# Substitutions in a nanobody against a Saganbacteria CARD protein

One arginine stands apart at this site: it sits in a loop, while its fellow residues lie in helices. The target is a CARD domain-containing protein from Saganbacteria, possibly just one domain of it.

Target: MADNDAIIKLQEDIKRFLEVYQVLSPEGKAQFEAQMAGAIKDRDEKTKKLYQALLQAAKDGREIEEAIEEMKKASSS

Starting nanobody: DVQLVESGGGLVQPGGSLRLSCAASGRTSRIHVTGWFRQAPGKAREFVVAIRDDGIERDAVSLEGRFTISRDNAKNTVYLQINSLRPEDTAVYYCASARFAFPGLTYSRNIWNYWGQGTLVTVSS

Computed backbone of the complex, before any changes:
């Protein structure tokens, strides 16, 4: 529940995240993924799962509502 | 690559103001976030404020509004205006830039790709 509220607060950043990823070159996508992996490597497993779900939504070309639903599932497990 | 050069540091009396500059060169089209950090003697480097390429500012809550970030896109330069300077603001101020910002991760984390050499601000009577 608190994690769901945090996801909602980040909604505009999540939208930008999805939009930016979609237009990156393959080199840019690889760099994006490597930098996100580095940024989360010291975080707890719940946080890692959250950002992994967000990245997977971006790779799948999902819209913001679908991405938020996947992130909420990840934060509940 | 991106190069960042800070300038504008110096010696100032308490209550004074300084404007720091961060000039970017190189692959500046890859800069989507620019931020300022500071490191006081004997302390950890701390986040001060950042500005995104869409103009959204993110700052550290504890700074009481004394620090203002702005951007001049024509000059590829980001500014930090520091007002009402206090002795505890004495630090080396670093400019940093990032290609990507990630939701929910603080700007104090390992997202910063490029760093300047720093500029010293000394506040003393």
């Amino acid at each position: 529940m608190a994690d769901n509220d945090a996801i909602i607060k980040l909604q505009e950043d999540i939208k930008r995240f999805l939009e930016v990823y979609q237009v990156l070159s393959p080199e840019g996508k690889a760099q994006f993924e490597a930098q996100m992996a580095g940024a989360i490597k010291d975080r707890d497993e719940k946080t890692k799962k959250l950002y992994q779900a967000l990245l997977q939504a971006a790779k799948d070309g999902r819209e913001i509502e679908e991405a938020i639903e996947e992130m909420k599932k990840a934060s509940s497990s | 690559d991106v190069q960042l050069v800070e300038s504008g540091g110096g010696l100032v009396q308490p209550g004074g103001s300084l404007r720091l500059s961060c000039a970017a060169s190189g692959r500046t089209s890859r800069i989507h976030v620019t931020g300022w950090f500071r490191q006081a003697p004997g302390k950890a480097r701390e986040f001060v404020v950042a500005i995104r390429d869409d103009g959204i500012e993110r700052d550290a809550v504890s700074l009481e509004g004394r620090f203002t970030i702005s951007r001049d896109n024509a000059k590829n330069t980001v500014y930090l205006q520091i007002n009402s300077l206090r002795p505890e603001d004495t630090a080396v101020y670093y400019c940093a830039s990032a290609r990507f910002a990630f939701p929910g991760l603080t700007y104090s984390r390992n997202i910063w790709n490029y760093w300047g050499q720093g500029t010293l601000v000394t506040v003393s009577s």

All structures are computed, and so is every verdict that binding rises, falls or holds; nothing is measured. Numbering runs sequentially along each chain, without an antibody scheme.

Initially, the binder's CDR2 loop forms salt bridges with target Asp13 and Arg16, while its CDR3 loop covers a nonpolar patch around target Phe17, Phe32 and Met36. Each variant changes the binder and is compared with the incumbent, the best design so far.

## Aspartate in place of Tyr107

Q: Which is predicted to bind more strongly, this CDR3 variant or the starting design?

A: The variant, which becomes the incumbent. Tyrosine has no steady contact, whereas aspartate forms a salt bridge with the target's loop arginine, Arg43. That charge pairing probably explains the gain. Meanwhile, a hydrogen bond to target Gln35 passes from binder Asn113 to the backbone of binder Ile111.

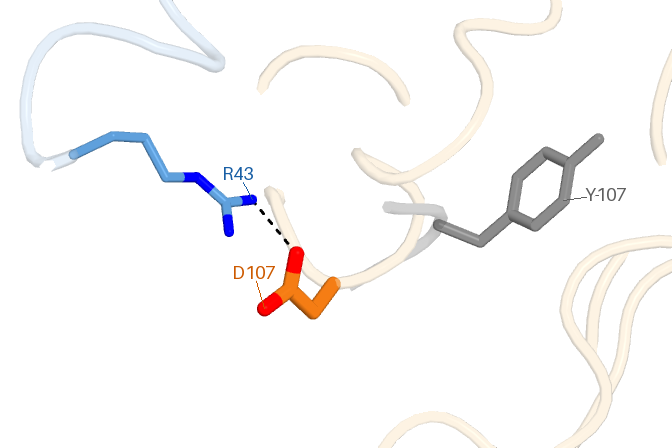
Aspartate in place of Tyr107 by target Arg43, with the old side chain gray, the new orange and the target blue. Dashes in these pictures mark polar contacts in a single prediction; a bond that most other predictions lack is treated as absent in the text.

## Lysine in place of Arg52, tyrosine in place of Asn110, threonine in place of Ile111

Q: What would you anticipate from these CDR2 and CDR3 substitutions?

A: A predicted decline. Lys52 leaves the like-charged target Arg16 but only grazes target Asp13. Asn110 hydrogen-bonds to target Gln35 and Gly38 and rests against Gly38 and Ala39; tyrosine keeps none of this. Thr111 touches Gln35 without the former backbone bond. Loosening this stretch of CDR3 may be the cost.

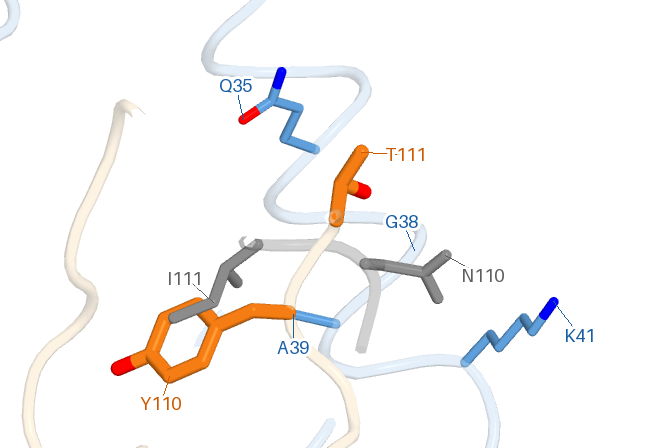
Tyrosine in place of Asn110 and threonine in place of Ile111, by target Gln35, Gly38 and Ala39.

## Glycine in place of Glu57, proline in place of Ser108, methionine in place of Ile111

Q: How is predicted binding affected?

A: Very negatively, and no reliable pose emerges. In the incumbent, Glu57 of CDR2 has no steady partner, Ser108 rests on target Ala39, and Ile111's backbone bonds to target Gln35. Proline might distort CDR3, but its effect is not isolated.

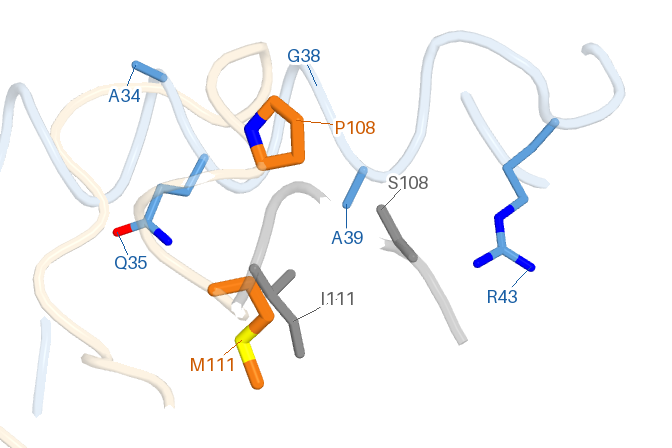
Proline in place of Ser108 and methionine in place of Ile111, overlaid on the earlier pose by target Gln35 and Ala39.

## Lysine in place of Arg99, arginine in place of Phe100, leucine in place of Pro103

Q: Does this CDR3 variant gain or lose affinity?

A: It loses heavily in the prediction, and its placement is uncertain. The original residues all engage the target: Arg99 at Glu27 and Gln31, Phe100 at Leu24, Gln31 and Phe32, and Pro103 at Asp13, Phe17 and Tyr51. A charge at 100 plausibly suits its largely nonpolar surroundings poorly.

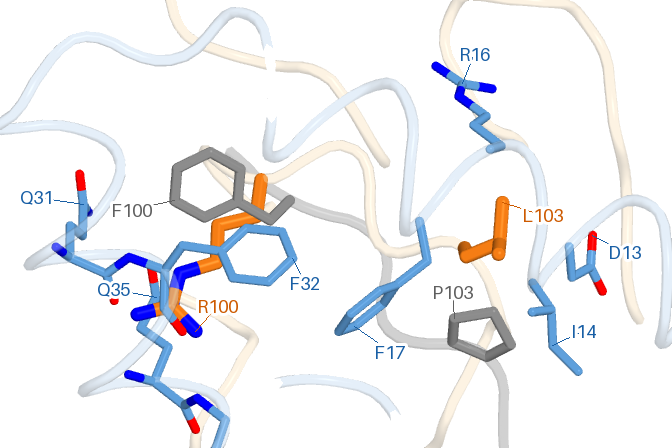
Arginine in place of Phe100 and leucine in place of Pro103, overlaid on the earlier pose by target Phe17 and Phe32.

## Valine in place of Thr106

Q: Is this CDR3 substitution positive, negative or null for predicted affinity?

A: Null, most likely, so threonine stays. Neither residue holds a contact with the target, which may be why exchanging a hydroxyl for a methyl matters little. Binder Leu105 slips off target Ala39 without evident cost.

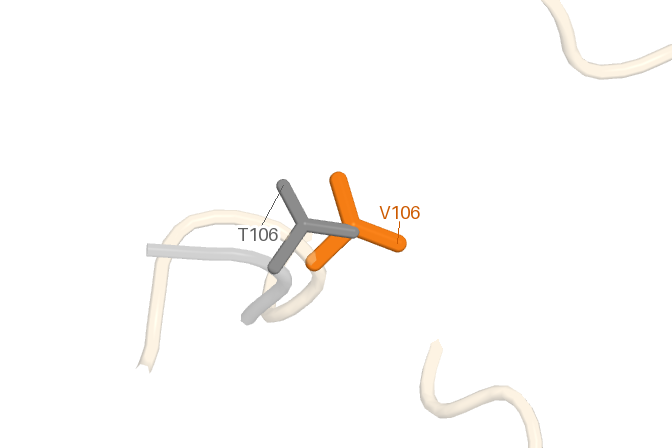
Valine in place of Thr106, with no target residue close enough to draw.

## Glutamate in place of Ile111

Q: Which should bind more strongly, this CDR3 variant or the incumbent?

A: The incumbent, by a wide predicted margin. Glutamate only brushes target Gln35 and Ala39, and the backbone bond to Gln35 disappears. Binder Leu105 and Ser108 leave Ala39, and binder Asp53 loses its salt bridge to target Arg16. These scattered losses suggest that isoleucine helps position the loop.

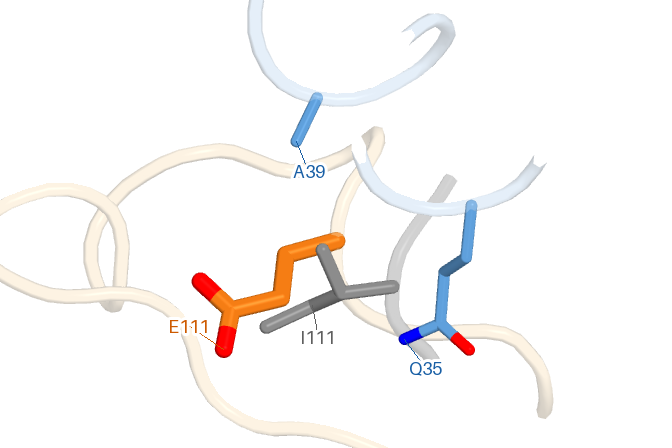
Glutamate in place of Ile111, by target Gln35 and Ala39.

## Isoleucine in place of Arg30, glutamine in place of Gly104, arginine in place of Ser108

Q: What outcome would you expect?

A: A steep predicted decline, with no dependable pose. Arg30 in CDR1 merely skims target Glu27. In CDR3, Gly104 skims target Arg43 and Tyr51, and Ser108 lies against target Ala39. Enlarging these two small residues could crowd the loop.

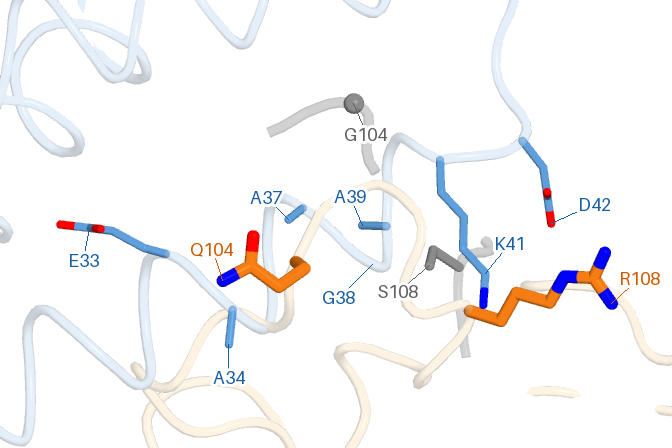
Glutamine in place of Gly104 and arginine in place of Ser108, overlaid on the earlier pose by target Gly38 and Ala39.

## Arginine in place of Pro103

Q: How does this CDR3 substitution affect binding?

A: Very negatively in the model, which cannot place the binder with confidence. Proline nestles against target Asp13 and Phe17, with a backbone hydrogen bond to target Tyr51. Arginine could in principle pair with Asp13, but proline's compact ring and rigid backbone apparently matter more.

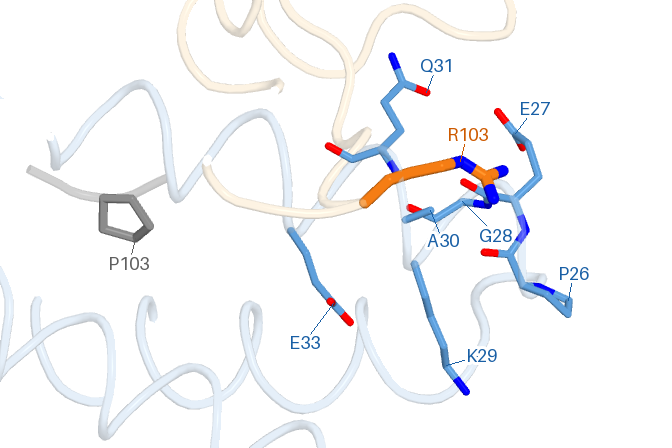
Arginine in place of Pro103, overlaid on the earlier pose, with target Glu27, Gln31 and Glu33 drawn.

## Tyrosine in place of His32, threonine in place of Ile56, leucine in place of Phe102

Q: With all three CDRs changed, is affinity gained or lost?

A: It is predicted to be gained, making this the incumbent. The pose shifts. Positions 32 and 56 previously had no steady contacts; now Tyr32 hydrogen-bonds to target Asp13 and lies against Asp13 and Arg16, while Thr56 meets target Lys9.

Leu102 keeps phenylalanine's contacts with target Phe17 and Met36, trading Phe32 and Gln35 for Asp13, Tyr51 and Leu54. Binder Phe100 reaches Phe17, and binder Arg99 reaches target Arg16 and Val20. Arg16 loses its salt bridge to binder Asp53 but also its repulsive neighbour, binder Arg52. The new fit seems better overall, though no single substitution can take credit.

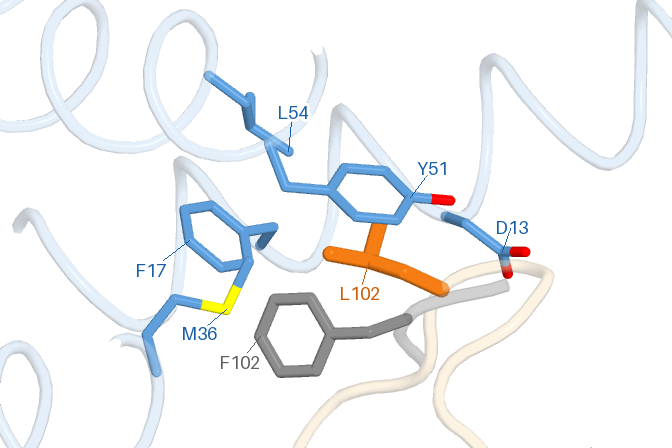
Leucine in place of Phe102, with the old binder overlaid on the new pose by target Phe17, Met36, Tyr51 and Leu54.

## Asparagine in place of Tyr32, glutamine in place of Asp107, glutamine in place of Asn113

Q: Do you rate these positive, negative or null?

A: Strongly negative by prediction, with no trustworthy pose. Asparagine lacks the ring that lies against target Asp13 and Arg16, and neutral Gln107 cannot form a salt bridge with target Arg43. Either could matter more than changing Asn113, which hardly reaches target Gln35.

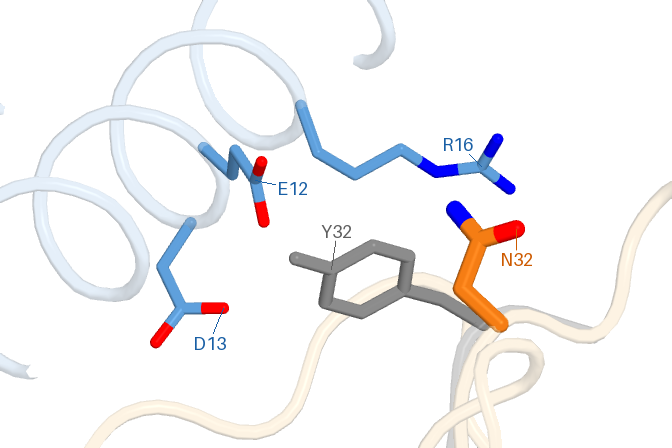
Asparagine in place of Tyr32, overlaid on the earlier pose by target Asp13 and Arg16.

## Glycine in place of Ser29, glutamate in place of Asp54, valine in place of Phe100

Q: Which ranks higher for binding, variant or incumbent?

A: The incumbent is predicted to be far stronger; the variant's pose is unresolved. Ser29 in CDR1 only grazes target Arg16, and Glu54 retains a charge that sat unfavorably near target Glu12. Valine may be too small to span target Phe17, Phe32 and Met36 as Phe100 does.

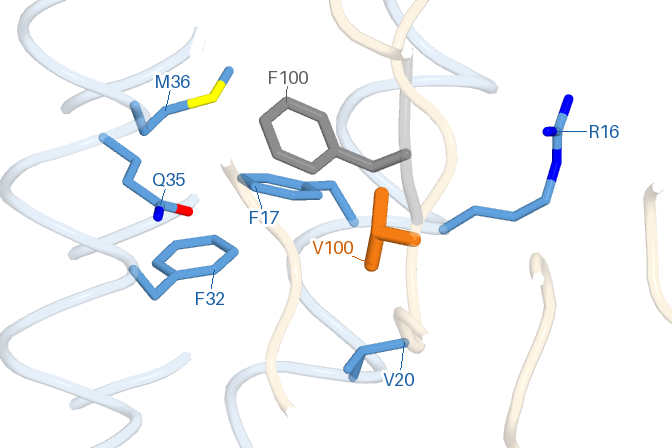
Valine in place of Phe100, by target Phe17, Phe32 and Met36.

## Serine in place of Arg30

Q: What would you anticipate from this CDR1 substitution?

A: Essentially no predicted change, so arginine stays. It makes only glancing contact with target Arg16, whereas serine's backbone hydrogen-bonds there. An extra bond at the rim need not improve a design.

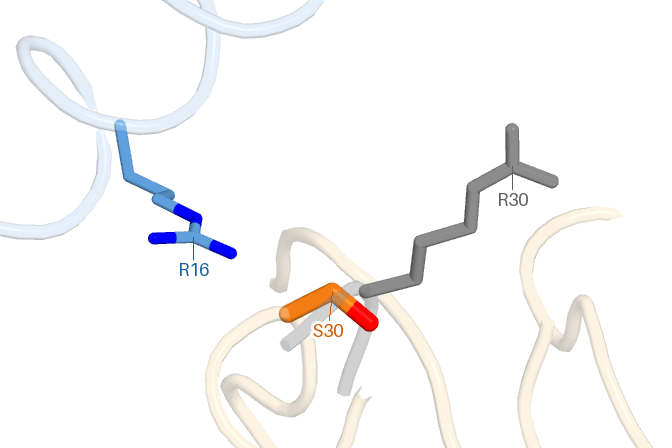
Serine in place of Arg30, by target Arg16.

## Lysine in place of Arg58, glycine in place of Arg99, arginine in place of Asn113

Q: How does binding respond?

A: Very negatively, as computed. Lys58 in CDR2 preserves the salt bridge to target Asp13, but Gly99 loses the backbone bond to target Arg16 and the packing against Val20. Arg113 finds no steady partner, and binder Leu102 leaves Asp13. Removing the side chain at 99 is a plausible cause, since glycine offers little surface and adds flexibility.

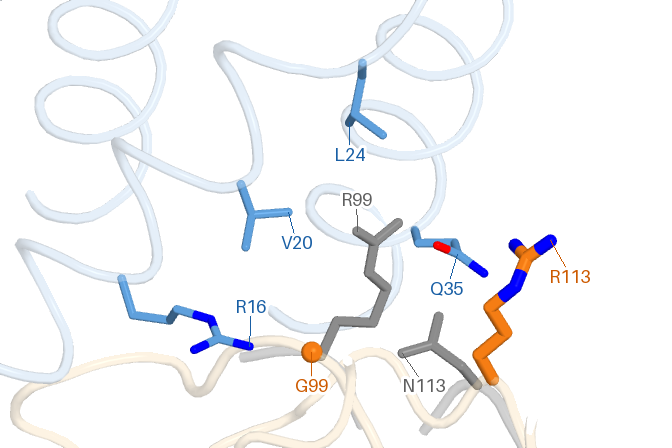
Glycine in place of Arg99 and arginine in place of Asn113, by target Arg16, Val20 and Gln35.

## Tyrosine in place of Arg58, leucine in place of Phe100, tyrosine in place of Asp107

Q: Does the variant gain or lose affinity?

A: A large loss is predicted, and no convincing pose is found. The tyrosines remove the charges that pair with target Asp13 and Arg43, while leucine offers less surface to target Phe17, Phe32 and Met36. Their separate costs are unknown.

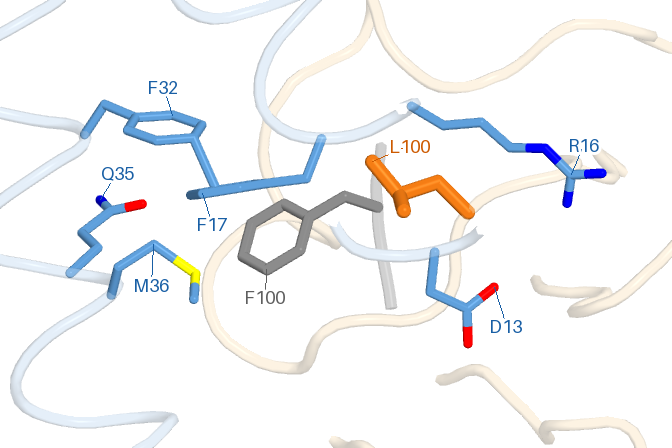
Leucine in place of Phe100, by target Phe17, Phe32 and Met36.

## Tryptophan in place of Tyr32, aspartate in place of Leu102, tyrosine in place of Gly104

Q: Positive, negative or null for affinity?

A: Sharply negative in the prediction, with the pose in doubt. Tryptophan lacks tyrosine's hydroxyl, a likely partner for target Asp13. Asp102 would put charge among target Phe17, Met36 and Leu54, close to the like-charged Asp13. Tyr104 adds bulk where glycine just brushes target Arg43. Any of these could contribute.

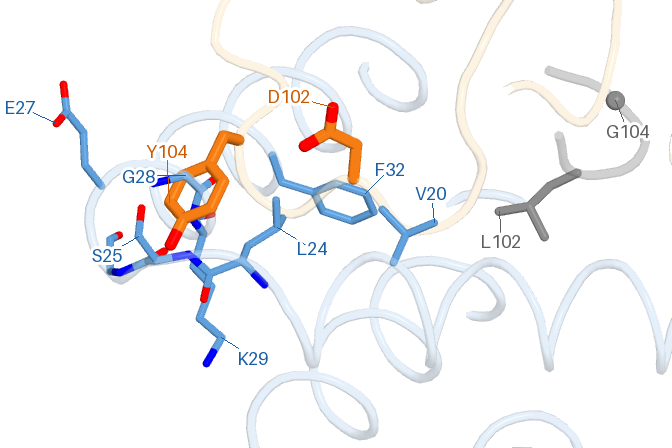
Aspartate in place of Leu102 and tyrosine in place of Gly104, overlaid on the earlier pose, with target Val20, Leu24 and Phe32 drawn.

## Leucine in place of Arg99, aspartate in place of Asn110, tyrosine in place of Trp112

Q: Which binds more strongly in the model, this CDR3 variant or the incumbent?

A: The variant appears stronger and is carried forward. Leu99 keeps the backbone bond to target Arg16 and the packing on Val20, perhaps benefiting from shedding positive charge near Arg16. Asp110 loses the hydrogen bond to target Gly38 but keeps its other contacts. Tyr112, like tryptophan, scarcely meets target Gln35. Binder Ser29 and Asn113 gain hydrogen bonds to Arg16 and Gln35, respectively. The credit cannot be divided.

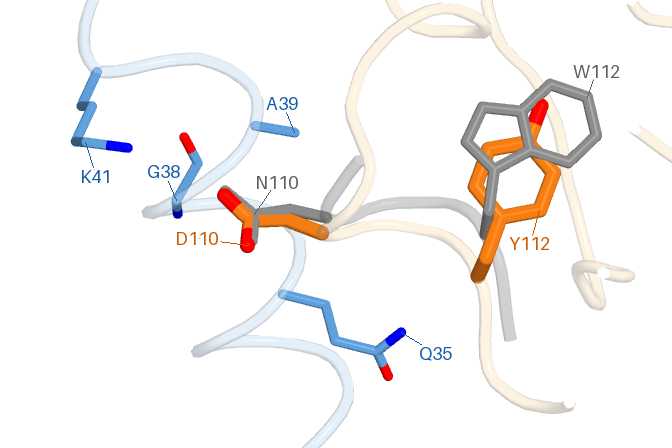
Aspartate in place of Asn110 and tyrosine in place of Trp112, by target Gln35, Gly38 and Ala39.

## What this target wants

That last variant is the best overall, with a confidently modelled interface and far better predicted binding than the start. It carries Tyr32, Thr56, Leu99, Leu102, Asp107, Asp110 and Tyr112.

Final nanobody: DVQLVESGGGLVQPGGSLRLSCAASGRTSRIYVTGWFRQAPGKAREFVVAIRDDGTERDAVSLEGRFTISRDNAKNTVYLQINSLRPEDTAVYYCASALFALPGLTDSRDIYNYWGQGTLVTVSS

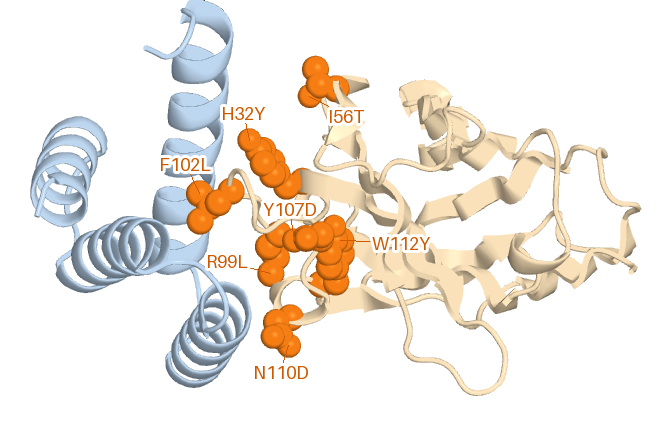
The final complex, target pale blue and binder pale orange, with side chains that differ from the start as orange spheres.

The predictions favor a nonpolar CDR3 core: leucine at 99 against target Val20, phenylalanine at 100 and leucine at 102 over target Phe17 and Met36, proline at 103, and leucine at 105 beside target Ile40 and Tyr51.

Around it, they favor aspartate at 107 for target Arg43, plus tyrosine at 32 and a positive residue at 58 for target Asp13. Compact residues at 108 and 110 suit target Ala39, with isoleucine kept at 111 by target Gln35. Positions 30 and 106 tolerate the single substitutions tried.

The clearest things to avoid are arginine at 103 and glutamate at 111. Charging or shrinking positions 100 and 102 beyond these choices, enlarging Gly104 or Ser108, and placing glycine at 99 also look unfavorable, though those lessons come only from combined substitutions.